Substitutions in a nanobody directed at an excisionase-family DNA-binding protein

The target is a DNA binding domain-containing protein of the excisionase family from Acidimicrobiaceae, and the sequence used may represent a single domain. Its binding site combines helical surfaces with the loops that follow them. No binder described here has been made or assayed, so all structures and effects on binding are predictions.

Target sequence: MPKDTNTTKYLLSVEEAAILLGIDRSTAYRSITDGTFPVRVLTIGRRKKVSRAALMRVLNGETPAVAS

Starting nanobody sequence: QVQLVESGGGVVQPGRSLRLSCAASGSNFNDLIMGWYRQAPGKQRELVASIVPKGVYINYADSVKGRFTISRDNSKNTMYLQMNSLKPEDTAVYYCYAGAIFRDKYNPNAPNNYWGQGTQVTVSS

A model of the two together, with the target as the first chain:
């Protein structure tokens, strides 16, 4: 069994993130390409991932500091 | 610019209900995560509930689960908070907030979270 058996996931796929944000998958990918996606996107190999913690802050309505 | 106008606050006895409304304007409502925060005197502002555009993901603070229900009507650009079984500990100023899901393409550091002026809810005998 994989060592991460507690179902806690630190990184999410773009599709998983889109589902949680309530947006279409195509919209999510377009926003990544346009630089408008709400959280940092990591590239690991050829896959794109997002931090679950960062996404949860957005989902919970927490306001990240906005740098001017 | 997003403008948020709350309504529905008031003074009620414990065990009663109130419904808060938040009308949003100035942006595409379907690109907004909407929610309610509250702040009691001397305490930090805390998340009460939030809801994503399609309503697929809803968050509640543990202290309000089972008593409060958040909803949104995208055709009216309005979010609601139904507050049942109110307790004195629910006394606070309730703030509507909206978070733009997408950052501004040309100014990604522009403010993307918006707050209403707040509406007072007082639960007292």
């Amino acid at each position: 069994m994989p060592k991460d058996t507690n179902t806690t996931k630190y990184l999410l796929s773009v599709e998983e993130a889109a589902i949680l944000l309530g947006i279409d998958r195509s919209t999510a990918y377009r926003s990544i390409t346009d630089g408008t996606f709400p959280v940092r996107v990591l590239t690991i190999g050829r896959r794109k991932k997002v931090s679950r913690a960062a996404l949860m802050r957005v989902l919970n309505g927490e306001t990240p500091a906005v740098a001017s | 610019q997003v403008q948020l106008v709350e309504s529905g606050g008031g003074v009620v006895q414990p065990g009663r209900s109130l419904r808060l409304s938040c009308a949003a304007s100035g942006s595409n409502f379907n690109d907004l995560i909407m929610g309610w925060y509250r702040q009691a005197p001397g305490k930090q502002r805390e998340l009460v509930a939030s809801i994503v555009p399609k309503g697929v993901y809803i968050n509640y603070a543990d202290s309000v689960k089972g008593r409060f229900t958040i909803s949104r009507d995208n055709s009216k650009n309005t979010m609601y908070l139904q507050m049942n079984s109110l307790k004195p500990e629910d006394t606070a100023v309730y703030y509507c907030y909206a978070g733009a899901i997408f950052r501004d393409k040309y100014n990604p550091n522009a403010p993307n979270n918006y707050w209403g002026q707040g509406t007072q809810v007082t639960v007292s005998s």

Residues are numbered sequentially along each chain, without an antibody numbering scheme. In the starting model, the nanobody's CDR2 lies against target L20 to D24 and target L59 and N60. CDR3 reaches target L21, I23, T27, S31, T36, P38, G61 and T63, while CDR1 and the framework meet the target between V58 and G61. All substitutions are in the nanobody. Each mutant is built on and compared with the baseline, the best design up to that point.

F102G, in CDR3, sharply decreases predicted affinity. In the baseline, the phenylalanine ring rests against target I23, T27 and S31, and with glycine the complex can no longer be modelled reliably. Removing the side chain probably leaves this patch uncovered and may also make the loop more flexible. The baseline keeps F102.

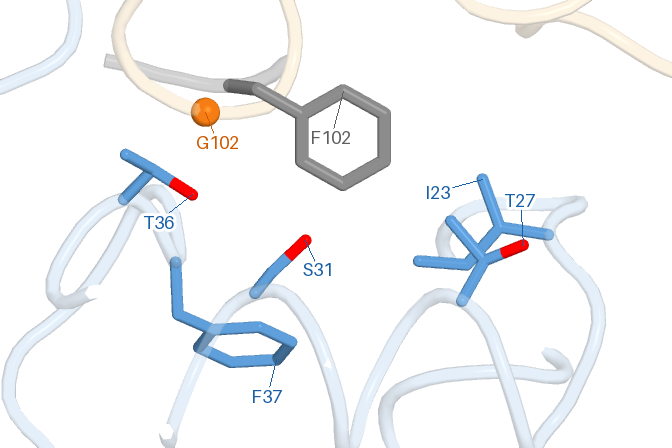
F102G near target I23, T27, S31, T36 and F37, with the old side chain in gray, the new one in orange and target residues in blue. Each close-up shows one of several predicted models, with close polar atoms joined by dashes; the text counts only contacts that most of the models share.

D31Y, in CDR1, leaves predicted affinity about the same. The aspartate has no consistent contact with the target, whereas the tyrosine reaches target I23 and T27. Nanobody F102 already touches both, which may explain why another ring adds little. The substitution is not kept.

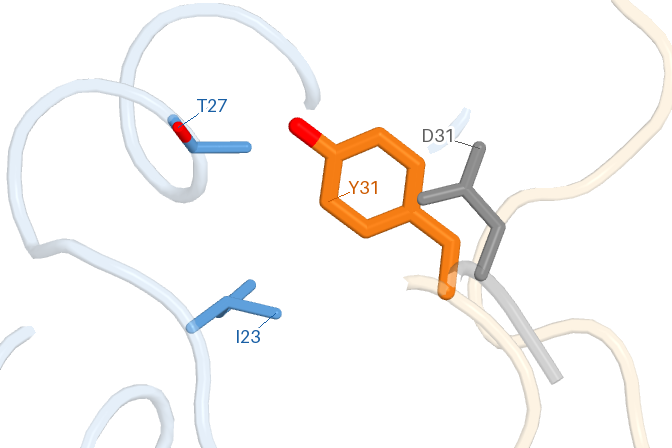
D31Y beside target I23 and T27.

With V52W/P53Y/R103L/K105H, predicted affinity falls steeply. In the baseline, CDR2 residue V52 sits against target L21, and P53 grazes target L21 and G22. In CDR3, R103 and K105 both lie against target T36, with R103 also forming a backbone hydrogen bond to it. The mutant has no dependable binding mode. Large aromatics may crowd the CDR2 contact, but the CDR3 changes could also be responsible, and none of the four is retained.

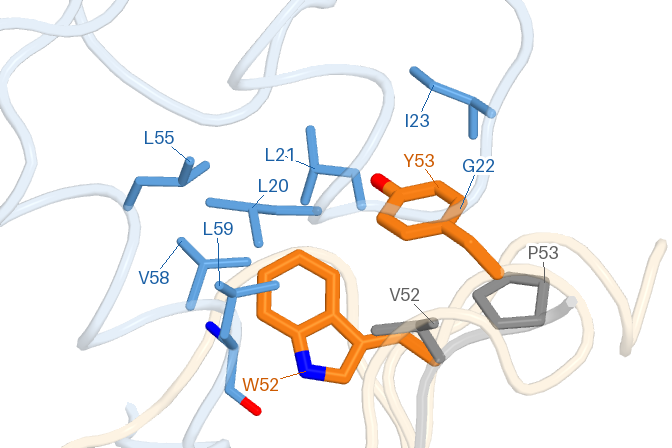
V52W and P53Y, laid onto the baseline pose, near target L20, L21, G22, I23, V58 and L59.

Predicted affinity decreases with R103Y, in CDR3. Tyrosine preserves both the backbone hydrogen bond and the side-chain contact with target T36, and nanobody K105 gains a hydrogen bond to the backbone of target D34. These contacts do not explain the decrease, although arginine's charge or reach may matter. R103 stays.

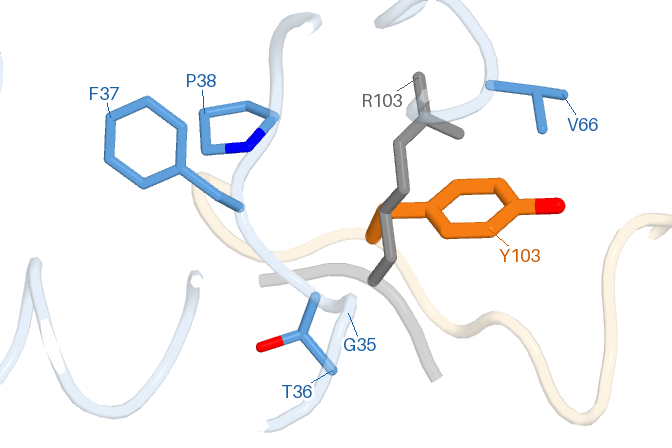
R103Y with target G35, T36, F37, P38 and V66.

K54N/Y97L/D104N/N109Y has no clear effect on predicted affinity. In CDR2, N54 remains against target G22 but cannot form the lysine's salt bridge with target D24. In CDR3, L97 loses the tyrosine's contact with target G61, N104 loses a marginal contact with target T36, and position 109 makes no steady contact with either side chain. The lost interactions appear dispensable, unless effects within the set cancel. The baseline is unchanged.

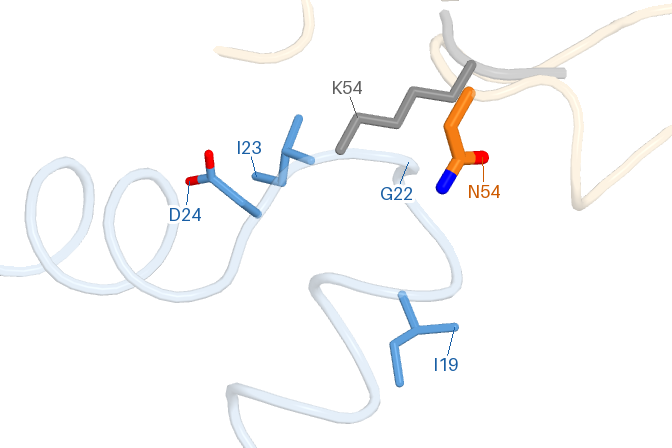
K54N next to target I19, G22, I23 and D24.

For Y97H, at the base of CDR3, predicted affinity is essentially level. The smaller ring no longer reaches target G61, while nanobody P53 settles against target G22 and nanobody Y57 gains a hydrogen bond to target N60. Either these gains offset the loss or the tyrosine contact contributes little. Histidine is not adopted.

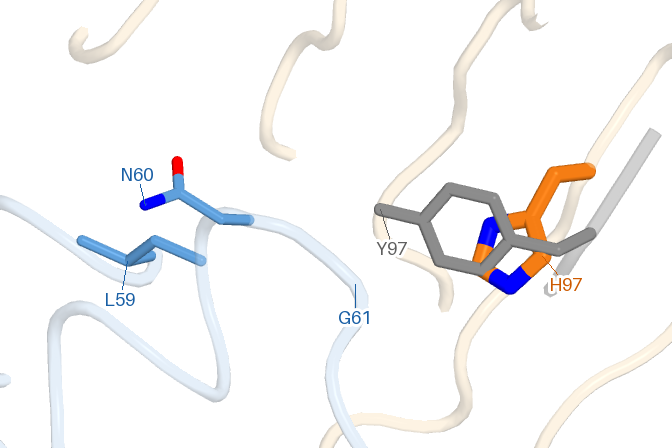
Y97H facing target L59, N60 and G61.

Predicted affinity falls with Y57R/N59W/R103K/K105R. In CDR2, the arginine at position 57 keeps the tyrosine's contact with target L20 but loses target L59, and the tryptophan at position 59 gives up the asparagine's hydrogen bond to target N60 without replacing it. In CDR3, K103 maintains the interactions with target T36 and adds contact with target P38, while R105 only brushes T36. The weakened CDR2 contacts are a plausible cause, but no substitution is isolated here. The set is dropped.

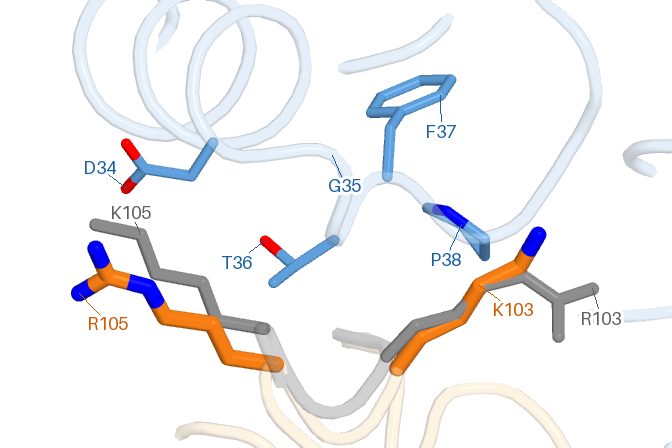
R103K and K105R along target D34, G35, T36, F37 and P38.

V52S/V56T/Y97F/I101V increases predicted affinity. In CDR2, S52 trades the valine's contact with target L21 for light contact with target L20 and L59. T56 forms a hydrogen bond to the backbone of target I19, which the valine only skimmed. In CDR3, F97 lies against target N60 as well as G61, and the shorter V101 keeps target L21 but releases P38. Elsewhere, nanobody S50 gains a hydrogen bond to target N60, nanobody P53 contacts target L21 more firmly, and the salt bridge from nanobody K54 to target D24 disappears.

Threonine offers a hydroxyl in nearly the same volume as valine, so the new backbone bond is a reasonable source of the gain, though credit belongs to the set as a whole. This mutant becomes the baseline.

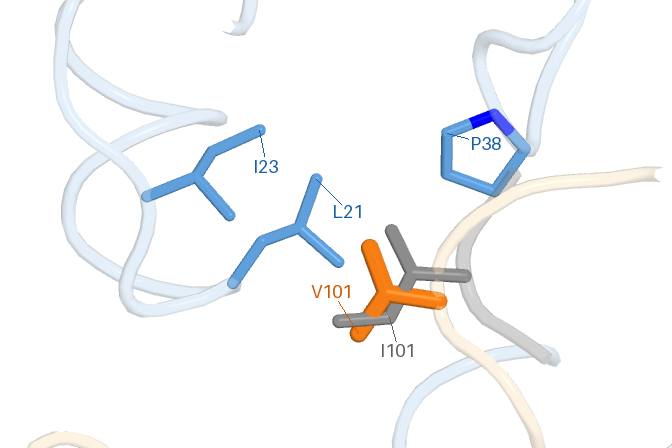
I101V near target L21, I23 and P38.

Predicted affinity rises with N113L, in CDR3. In the current baseline, the asparagine hydrogen-bonds to the backbone of target G61 and E62, and leucine replaces those bonds with nonpolar contact against G61. Hydrogen bonds near the edge of an interface compete with water and can be worth little, so covering the glycine may be more favorable. L113 is carried forward.

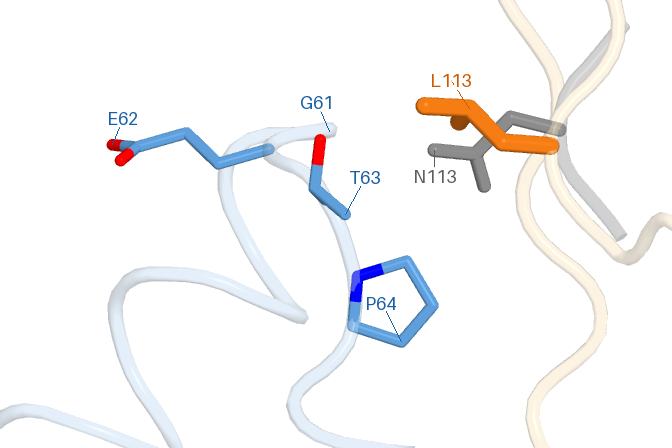
N113L beside target G61, E62, T63 and P64.

P53L/Y57L/F102M/N112V decreases predicted affinity. In CDR2, L53 improves on the proline's slight contact, lying against target L21 and G22 and forming a backbone hydrogen bond with L21. Nanobody S50, S52 and T56 also gain interactions, with target L59, L21 and L20, respectively. L57 still touches target L20, M56 and L59 but loses the tyrosine's contact and hydrogen bond with N60.

In CDR3, M102 keeps target I23 and S31 while exchanging T27 for T36, and V112 loses a faint contact with target P64. Replacing two aromatic rings with more flexible side chains may cost more than the new contacts return, although the effects cannot be separated. None of these substitutions is kept.

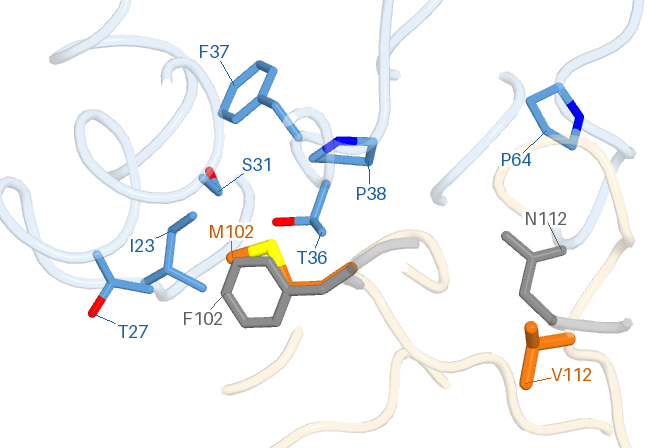
F102M and N112V with target I23, T27, S31, T36, F37, P38 and P64.

F97P, in CDR3, produces a large fall in predicted affinity. The phenylalanine lies against target N60 and G61, and the proline mutant cannot be placed on the target with confidence. Lost contact alone is an unlikely cause, because the mutants with histidine or leucine here also lacked it and held their predicted affinity. Proline has no amide hydrogen and restricts the backbone, so it probably disturbs the strand leading into CDR3. F97 remains.

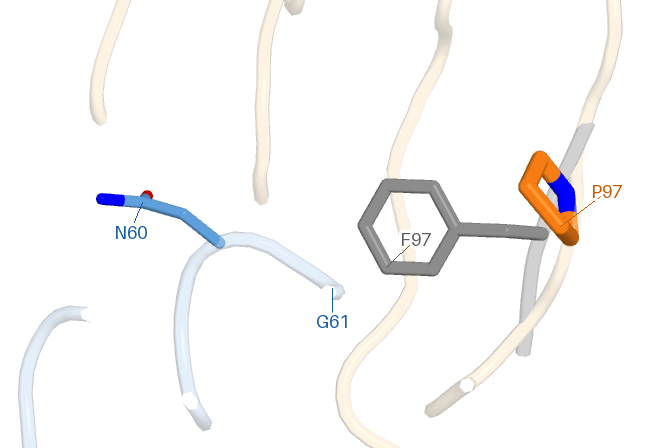
F97P, laid onto the baseline pose, opposite target N60 and G61.

With G99R, in CDR3, predicted affinity increases. The glycine has no persistent target contact, whereas the arginine extends along target V58 and hydrogen-bonds to the backbone of target R57, V58 and E62. These residues lie where a helix gives way to a loop, and the free carbonyls at such a helix end suit a positively charged hydrogen-bond donor. That match probably underlies the gain, and R99 joins the baseline.

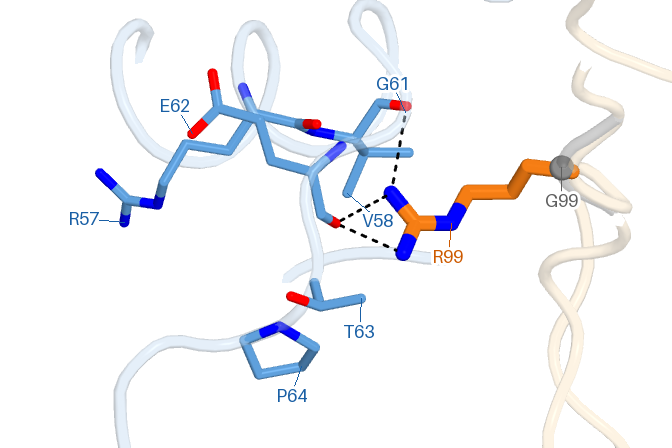
G99R among target R57, V58, G61, E62, T63 and P64.

The CDR3 reversion V101I leaves predicted affinity little changed. Isoleucine keeps the contact with target L21 and regains P38, while nanobody R99 loses its hydrogen bond to the backbone of target R57. Either branched hydrophobic side chain seems adequate, which suggests that I101V contributed little to the earlier gain. The baseline keeps valine.

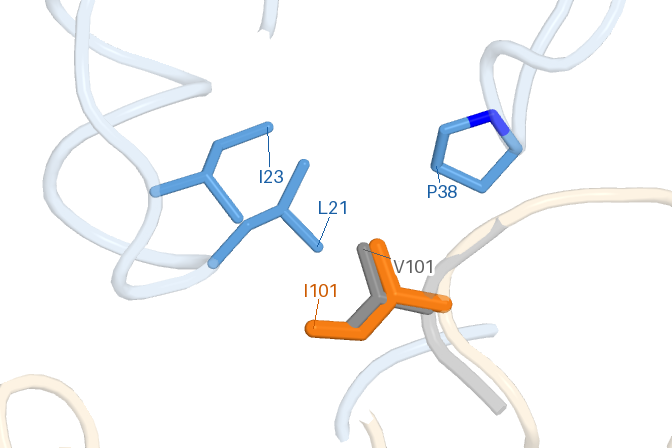
V101I with target L21, I23 and P38.

R103N, in CDR3, decreases predicted affinity. Asparagine retains the backbone bond and contact with target T36 and adds a hydrogen bond to the backbone of target F37. However, nanobody R99 loses its bonds to target R57 and V58, and nanobody T56 no longer rests against target I19. Since tyrosine also fares worse here, arginine may help position the binder in a way that its local contacts do not reveal. R103 is retained.

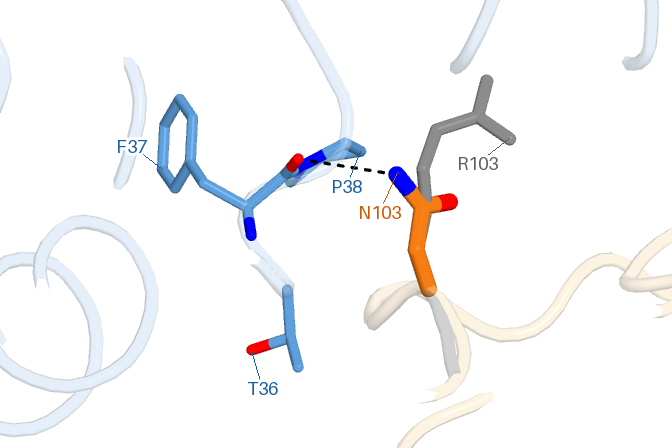
R103N alongside target T36, F37 and P38.

Predicted affinity holds roughly steady with Y57F, in CDR2. The ring still covers target L20, M56 and L59, but the contact and hydrogen bond with target N60 are lost, as is the close fit of nanobody T56 against target I19. The hydroxyl therefore appears dispensable when the ring is preserved. The baseline keeps tyrosine.

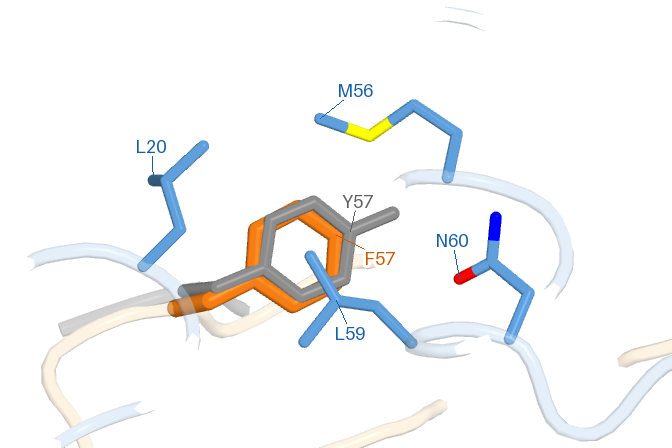
Y57F against target L20, M56, L59 and N60.

The CDR3 reversion F97Y makes no appreciable difference to predicted affinity. Tyrosine stays against target N60 and G61 and adds hydrogen bonds to the backbone of target L59, N60 and G61. Meanwhile, nanobody I33 loses contact with target V58, and nanobody S50 loses its bond to the backbone of target L59. The gains and losses may balance, and the reversion is not adopted.

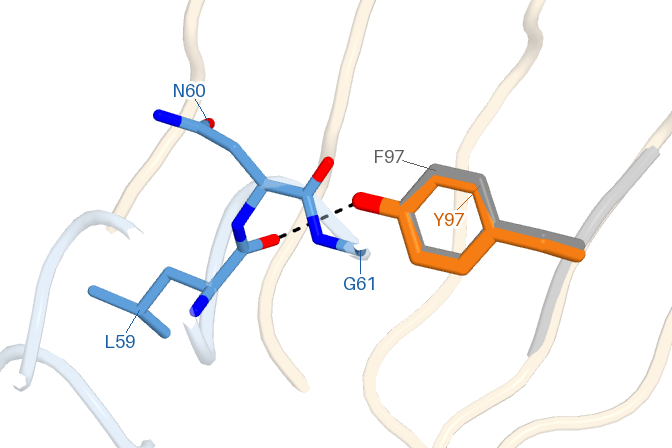
F97Y near target L59, N60 and G61.

The best design overall is V52S/V56T/Y97F/G99R/I101V/N113L. Its interface is modelled with confidence, and its predicted affinity is far higher than that of the starting nanobody.

Final nanobody sequence: QVQLVESGGGVVQPGRSLRLSCAASGSNFNDLIMGWYRQAPGKQRELVASISPKGTYINYADSVKGRFTISRDNSKNTMYLQMNSLKPEDTAVYYCFARAVFRDKYNPNAPNLYWGQGTQVTVSS

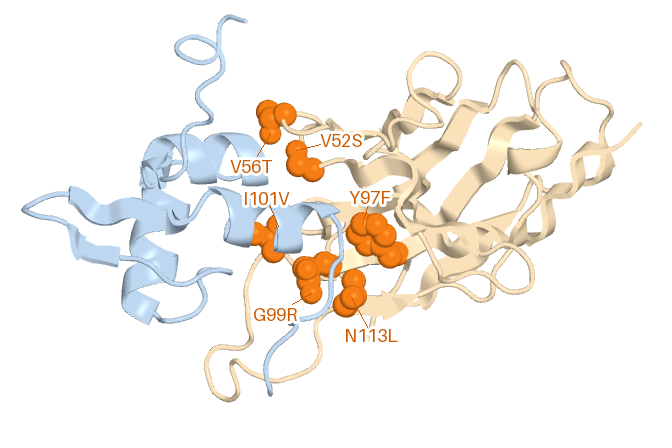
The final complex, with the target in pale blue, the nanobody in pale orange and the side chains that differ from the start as orange spheres.

The predictions favor a binder that covers this target's hydrophobic patches and supplies hydrogen bonds to its exposed backbone. In CDR3, they favor phenylalanine at 102 over target I23, T27 and S31, arginine at 103 along target T36, arginine at 99 against the backbone of target R57, V58 and E62, and leucine at 113 over target G61. Valine and isoleucine serve about equally at 101, as do phenylalanine and tyrosine at 97.

In CDR2, the models favor an aromatic ring at 57 over target L20, M56 and L59, together with small hydroxyl side chains at 52 and 56. In the final model, these hydrogen-bond to the backbone of target L20 and I19, respectively, although their individual contributions are unresolved. Nanobody I33, Y37, L47, S50 and N59 complete the contact with target V58 to N60.

The predictions disfavor glycine at nanobody position 102, proline at 97, and tyrosine or asparagine at 103. Bulky aromatics at 52 and 53 and non-aromatic residues at 57 also warrant caution, though they appear only in combined mutants. A salt bridge to target D24 seems unnecessary, and added contacts do not by themselves ensure that predicted affinity rises.